# Mutations in a minibinder against a bacterial carrier domain-containing protein

The starting design is a 90-residue minibinder that rests its first and fourth helices on a largely helical face of the target, a bacterial carrier domain-containing protein. All structures and binding outcomes here are model predictions, not experimental findings.

Target sequence: MEIKEKLALLEEEVLDMAAGELKPETALEDIDTWDSMAALSLIVLMEDKFSKKLTRDNLRTFVTVQDILNFMG

Starting design: PSREERLAAEKPKLAEIAEKVVENKIKDEEDKRDLRRAAEYLRNAELTPVRAVERLIAILRYLARKHGVEVLNQIIEYLNDFKEEIKKLQ

Computed backbone of the complex, before any changes:
Amino acid sequence: MEIKEKLALLEEEVLDMAAGELKPETALEDIDTWDSMAALSLIVLMEDKFSKKLTRDNLRTFVTVQDILNFMG
Amino acid sequence: PSREERLAAEKPKLAEIAEKVVENKIKDEEDKRDLRRAAEYLRNAELTPVRAVERLIAILRYLARKHGVEVLNQIIEYLNDFKEEIKKLQ
């Protein structure tokens, strides 16, 4: 899956953002819609689309969108 | 936002996420119906939110074990946190 497709999934399924707004270098703390419900949605998305077991402990180490992309593989 | 406002917004989202995962991962129609009822009780449970959360957790725990759907355990963690936050309002 291409990086633009991964970003689109995050915009649409996790962060409720307009297409093309999200960049890999964006800090999660700067995203207004990044809250605990977004984190849970991301955990579910990782399992459903990427077959990855993202945990709350993993999330504590994430600083930027790139960290999410790295976990997606 | 205040704790009360945040929790009021989180409640329907938690119910929805639980429903979507169960509908996607579980085929048993009775199990899906039971989960949907518990999620609906949570949405409507302004008077006894802790009990509604506990009921949903119990069903999710059962389904996770019965069907081997491990991601439900993550939802259970968030629901336990939600329950503890609700208790602080009471």

Binder helix 1 runs along target Ser36, Met37, Leu40, Val44 and Glu47. Helix 4 shares much of that surface and also reaches target Ile43, Lys53, Leu54 and Arg56. All mutations are in the binder. Each variant is made from, and compared with, the baseline, meaning the best design so far.

(1) L14Y/I17H changes helix 1, where Leu14 touches target Met37 and Ile17 touches target Leu40. With the pair in place, the binder plausibly binds much worse, by the model's account. No reliable pose emerges. Rigid rings with polar groups may fit this nonpolar patch poorly.

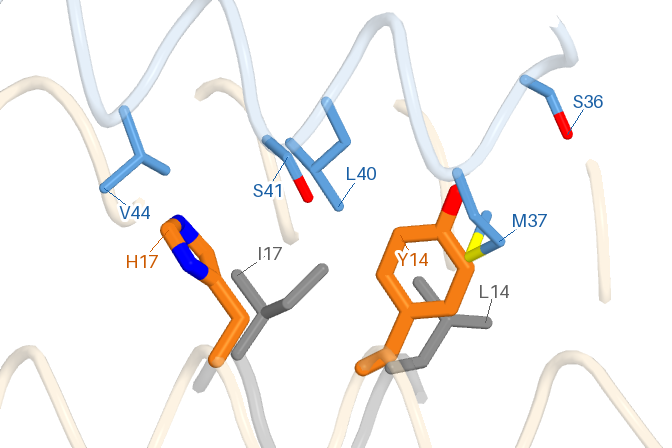
L14Y and I17H on the earlier design's pose near target Met37 and Leu40, with old side chains gray, new ones orange and target residues blue. Throughout, dashed lines are the polar contacts of just the one model drawn; the text goes by what most predictions agree on, which may be fewer bonds.

(2) V71I/Y78F alters helix 4, where Val71 meets target Val44 and Glu47, and Tyr78 meets target Ser36, Leu40, Ile43 and Arg56. Under these mutations, predicted affinity goes up. Ile71 lies against target Ile43 and Glu47, while Phe78 keeps the tyrosine's partners and adds Ala39. Binder Lys25 gains a salt bridge to target Asp48, and binder Glu10 loses its hydrogen bond to target Ser36. An added methyl and a removed hydroxyl probably suit the hydrophobic surface, though their effects are not separated. This variant becomes the baseline.

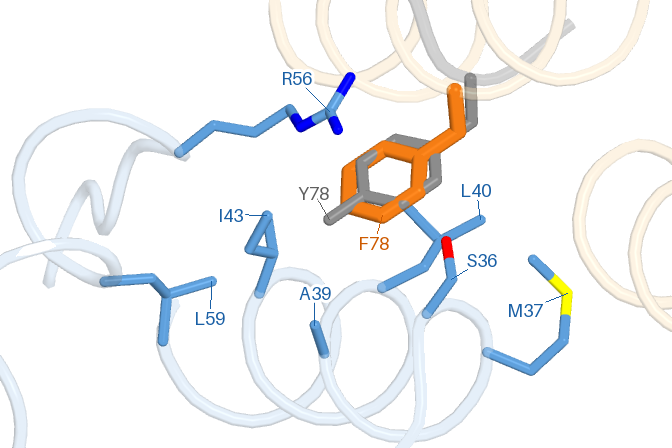
Y78F among target Ser36, Ala39, Leu40, Ile43 and Arg56.

(3) E10W/K25H/F78I replaces Glu10, which rests on target Met37, Lys25, which pairs with target Glu47 and Asp48, and Phe78, which spans the surface from target Ser36 to Arg56. In summary, the prediction is a setback. Trp10 only grazes Met37, and His25 trades the salt bridges for packing and a hydrogen bond. Ile78 keeps the ring's partners and adds target Leu59, but binder Val21 leaves target Val44. Lost charge pairing and altered packing may both contribute.

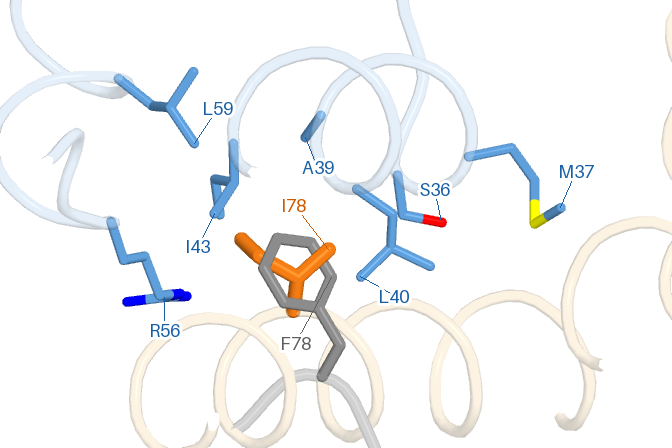
F78I beside target Leu40, Ile43, Arg56 and Leu59.

(4) I71L/E77I exchanges Ile71, which touches target Ile43 and Glu47, and Glu77, which lies along target Arg56. The variant probably binds much worse in the model, and it cannot be placed with confidence. Leucine branches differently from isoleucine, and Ile77 removes an acid beside a positive charge; either could be responsible.

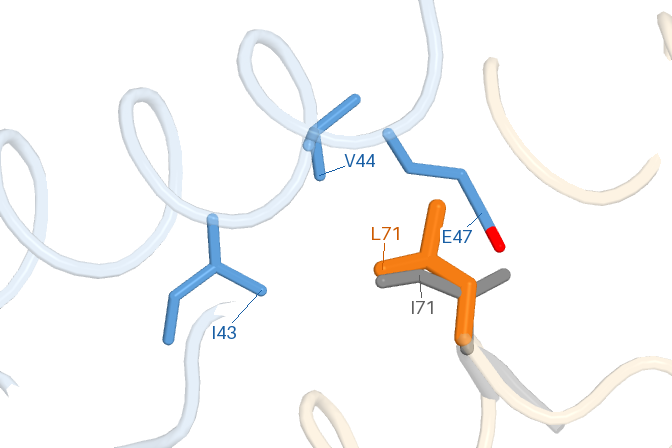
I71L on the earlier design's pose, near target Ile43, Val44 and Glu47.

(5) L14S/F78M substitutes Leu14, against target Met37, and Phe78, over target Leu40, Ile43 and their neighbors. We would expect binding far weaker than the baseline's. The model finds no dependable arrangement. Serine offers little nonpolar surface and methionine lacks a flat ring, so both helices may lose their grip.

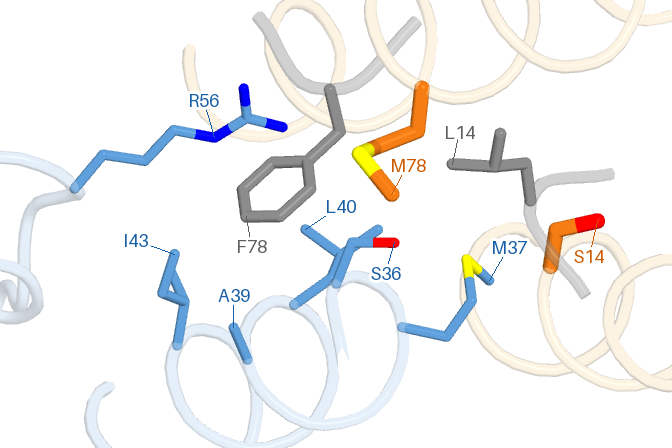
F78M and L14S with target Met37, Leu40, Ile43 and Arg56.

(6) K13L/L14V changes adjacent residues that both touch target Met37. With these in place, the modelled binder plausibly holds the target much less well. Its position is uncertain. Although both replacements are hydrophobic, each is shorter than the original, and they may no longer enclose the methionine.

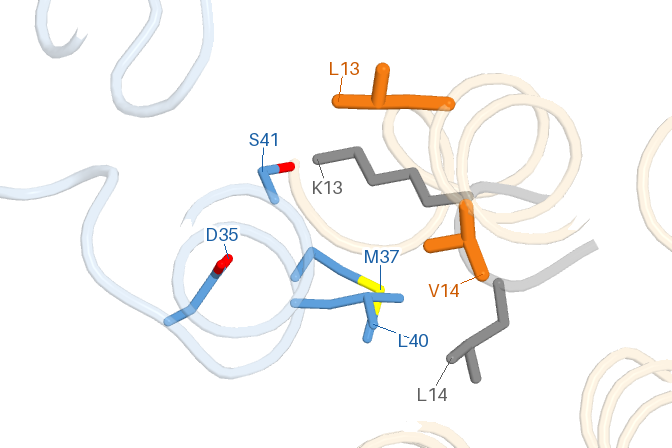
L14V and K13L near target Asp35, Met37 and Leu40.

(7) K13L/I17V pairs the same change at Lys13, beside target Met37, with a shortening of Ile17, which contacts target Leu40. Under this combination, predicted affinity falls sharply, and no convincing complex forms. The recurrence of Leu13 casts suspicion on it, but valine's shorter reach toward Leu40 could also matter.

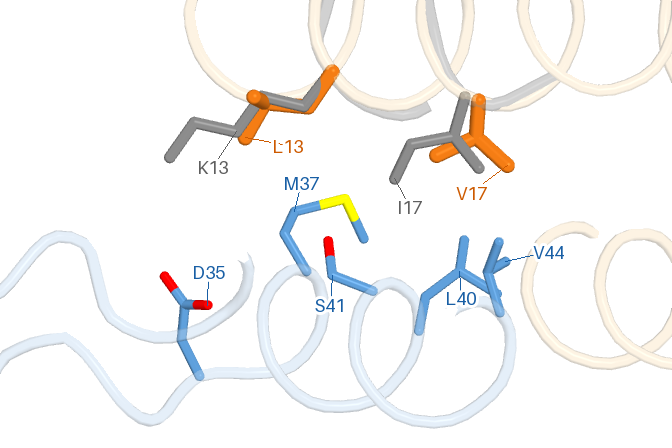
I17V and K13L on the earlier design's pose, beside target Met37 and Leu40.

(8) E70F/E77L replaces Glu70, salt-bridged to target Lys53, and Glu77, which rests on target Arg56. The computed result amounts to a large setback, with no trustworthy pose. Both mutations remove acids facing basic residues. As in variant 4, position 77 turns hydrophobic, making it a possible shared cause.

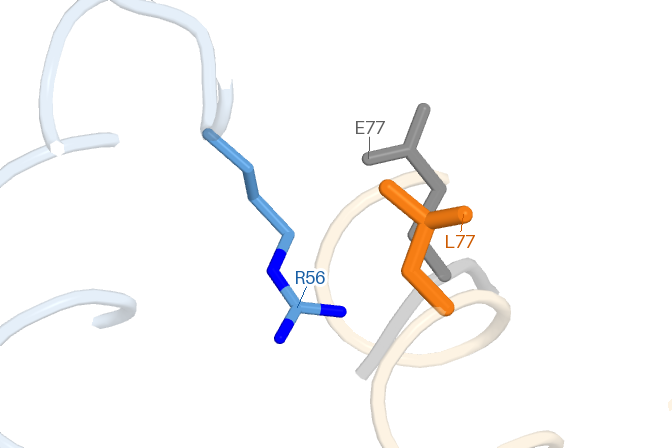
E77L on the earlier design's pose, next to target Arg56.

(9) E10Q/E70W/I86L changes Glu10, on target Met37, Glu70, paired with target Lys53, and Ile86, which has no persistent target contact. The variant probably binds much better, according to the model. Gln10 keeps Met37 and hydrogen-bonds to target Ser36, Trp70 spreads over target Ile43, Glu47 and Lys53, and Leu86 stays out of contact. Binder Ile71 shifts from target Glu47 to Val44, while the binder's Lys25 and Gln74 lose their bonds to target Asp48 and the Leu54 backbone, respectively. The broad indole and neutral amide likely outweigh those losses and that of the Lys53 salt bridge. All three mutations enter the baseline.

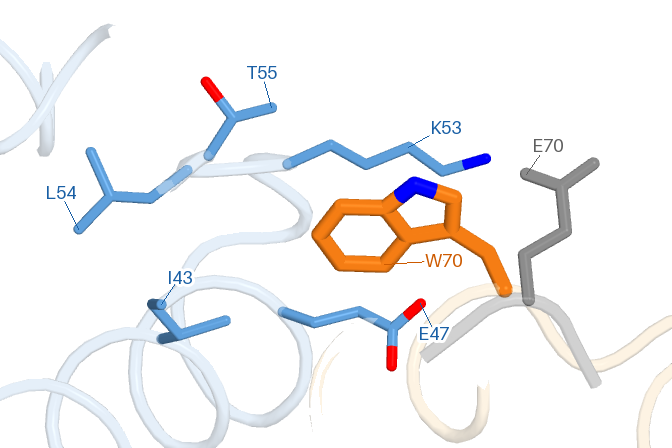
E70W with target Ile43, Glu47 and Lys53.

(10) I17M/E77D alters Ile17, on target Leu40, and Glu77, which lies against target Arg56 and makes a backbone hydrogen bond with it. Expected binding is weaker than the baseline's. Met17 reaches target Met37, Leu40, Ser41 and Val44, but Asp77 has no lasting contact. Binder Val21 leaves target Val44, and binder Phe78 exchanges target Ala39 and Ile43 for Met37. Methionine may unsettle neighboring packing, and aspartate may be too short despite keeping the charge.

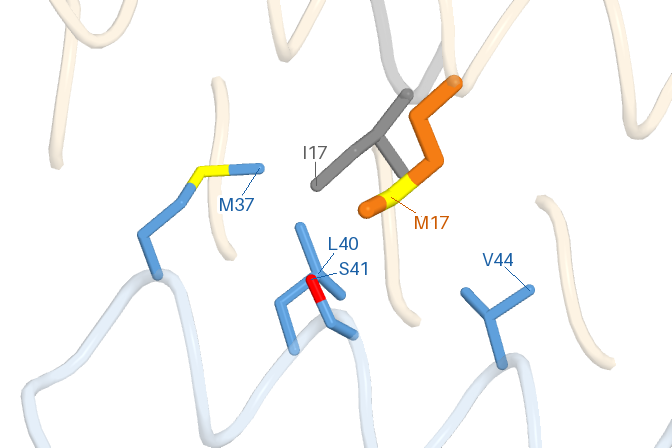
I17M among target Met37, Leu40, Ser41 and Val44.

(11) K13S/K25L/D81K replaces Lys13, on target Met37, along with Lys25 and Asp81, which form salt bridges to target Glu47 and Arg56, respectively. With this set in place, the binder plausibly fares much worse in predicted binding. The model cannot settle on a placement. Both ion pairs become impossible, and Lys81 may repel the arginine.

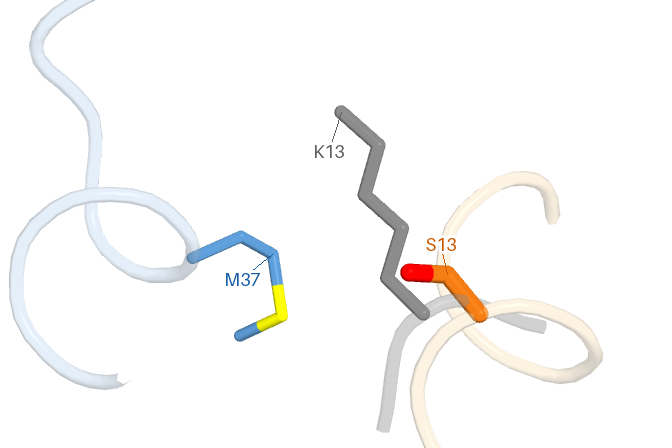
K13S on the earlier design's pose, beside target Met37.

(12) L14Q/F78N changes Leu14, against target Met37, and Phe78, whose ring covers target Ala39, Leu40 and Ile43 between Ser36 and Arg56. Under these mutations, computed affinity drops steeply, and no credible binding mode appears. Burying amides against nonpolar side chains would cost them their hydration with little in return.

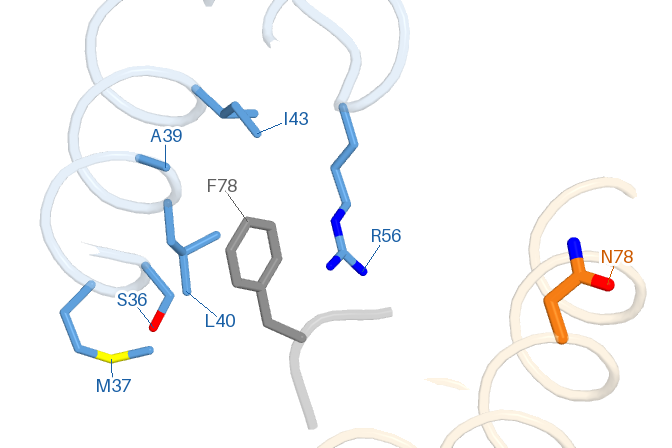
F78N on the earlier design's pose, near target Ala39, Leu40 and Ile43.

(13) V21I/N24Y enlarges Val21, which contacts target Val44, and Asn24, which just brushes target Asp48. Overall, the prediction is a major setback. The complex has no well-defined pose. Crowding at this end of helix 1 is possible, but there are no contacts to confirm it.

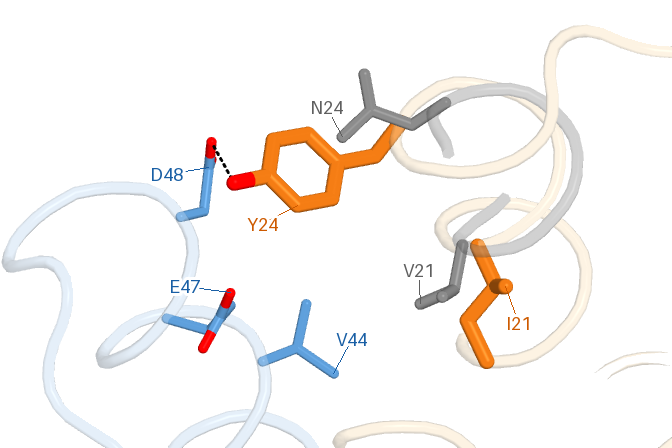
N24Y and V21I near target Val44, Glu47 and Asp48.

(14) R36M/W70S changes binder Arg36, in helix 2 with no regular target contact, and Trp70, which covers target Ile43, Glu47 and Lys53. The variant is predicted to bind much worse. Met36 remains out of contact, and Ser70 only skims Lys53. Binder Ile71 slips from target Ile43 and Val44 to Glu47, although binder Gln74 regains its bond to the target Leu54 backbone. Losing the indole is the likelier cause.

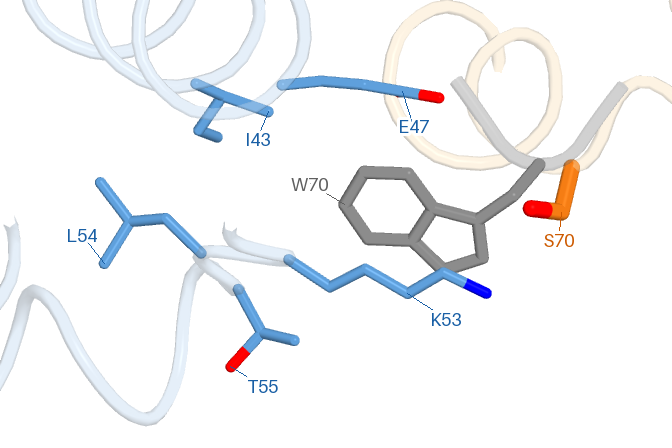
W70S beside target Ile43, Glu47 and Lys53.

(15) G68K/L79A alters Gly68, in a loop, and Leu79, in helix 4, neither of which consistently touches the target. We would expect stronger binding than the baseline's. The new residues also stay out of contact, but binder Ile75 now meets target Leu40. Helix 4 may sit slightly differently, though the contacts do not show how either mutation would cause this. Both are carried forward.

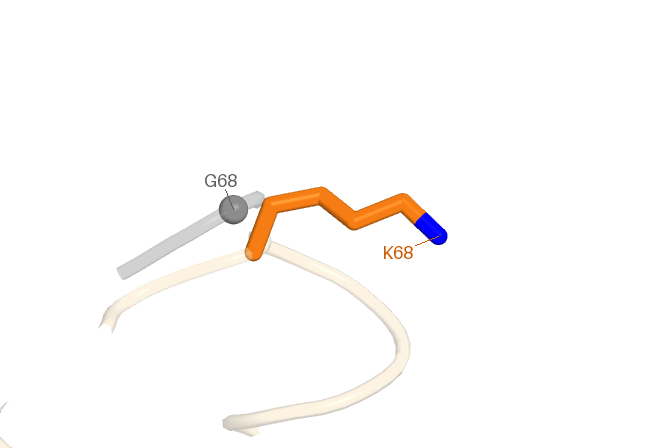
G68K, with no target residue close enough to be drawn.

(16) K13S/N24D/I71A replaces Lys13, on target Met37, Asn24, at the fringe of target Asp48, and Ile71, on target Ile43 and Val44. With these in place, the binder plausibly has a much weaker modelled hold. Ser13 and Ala71 scarcely reach Met37 and target Glu47, respectively, and Asp24 brings a like charge near Asp48. Binder Lys25 loses its salt bridge to Glu47, and binder Glu77 stops packing against target Arg56. Thinner packing and repulsion probably combine.

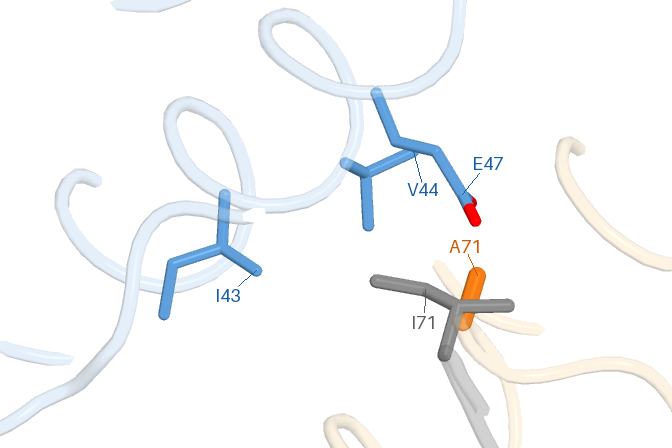
I71A with target Ile43, Val44 and Glu47.

(17) Q10E/W70E restores the starting glutamates in place of Gln10, which meets target Ser36 and Met37, and Trp70, which lies over target Ile43, Glu47 and Lys53. Under this reversion, predicted affinity goes down greatly. Glu10 keeps Met37 but loses the hydrogen bond and approaches the like-charged target Asp35, which now pairs with binder Lys13. Glu70 makes no stable contact, and binder Ile71 again leaves target Ile43 and Val44. Because Leu86 is retained, the result suggests that Gln10, Trp70 or both underlie the gain in variant 9.

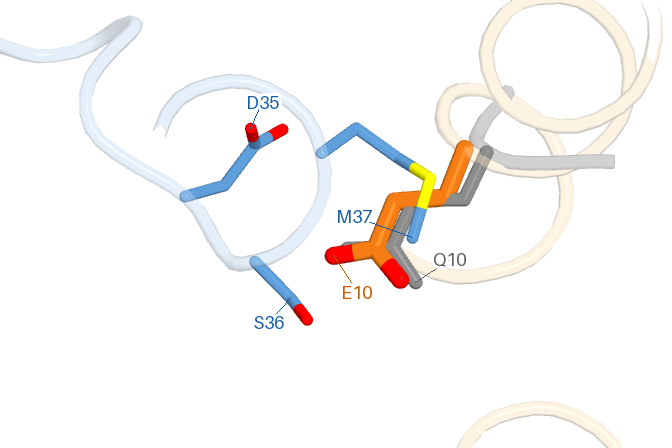
Q10E next to target Asp35, Ser36 and Met37.

(18) E77S/D81W replaces Glu77 and Asp81, both salt-bridged to target Arg56. In sum, the model predicts a severe setback and offers no reliable pose. The arginine probably needs these acidic partners, and tryptophan's bulk may add strain.

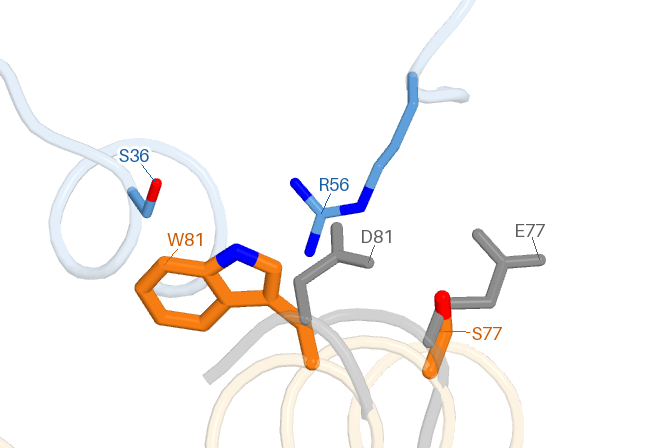
D81W and E77S near target Ser36 and Arg56.

The best design overall is variant 15, which carries E10Q/G68K/E70W/V71I/Y78F/L79A/I86L. It is predicted to bind much better than the starting design, and its interface is modelled with confidence.

Final design: PSREERLAAQKPKLAEIAEKVVENKIKDEEDKRDLRRAAEYLRNAELTPVRAVERLIAILRYLARKHKVWILNQIIEFANDFKEELKKLQ

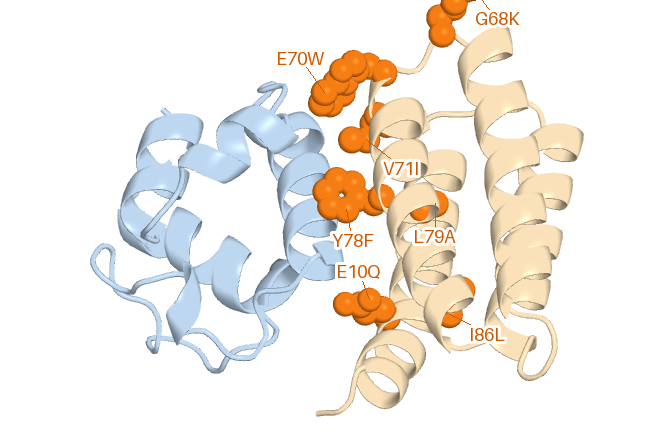
The whole final complex, with the target pale blue, the binder pale orange and side chains that differ from the start as orange spheres.

The predictions favor close-fitting cover of the target's hydrophobic strip of Met37, Ala39, Leu40, Ile43 and Val44. Binder helix 1 supplies the long chain of Lys13 and the aliphatic Leu14, Ile17 and Val21. Helix 4 supplies a broad aromatic at 70, a beta-branched residue at 71 and a phenyl ring at 78, supported by Gln74 and Ile75. Around the edge, they favor a neutral hydrogen-bonding Gln10 near target Asp35 and Ser36, a positive Lys25 opposite target Glu47, and acidic Glu77 and Asp81 beside target Arg56.

The predictions disfavor shrinking the packing residues or making them polar, adding bulk around binder positions 21 and 24, placing acids next to target Asp35 or Asp48, and removing or shortening the partners of target Arg56. Even conservative swaps appear in variants that fare poorly. Because every variant combines mutations, these preferences for individual positions remain inferences.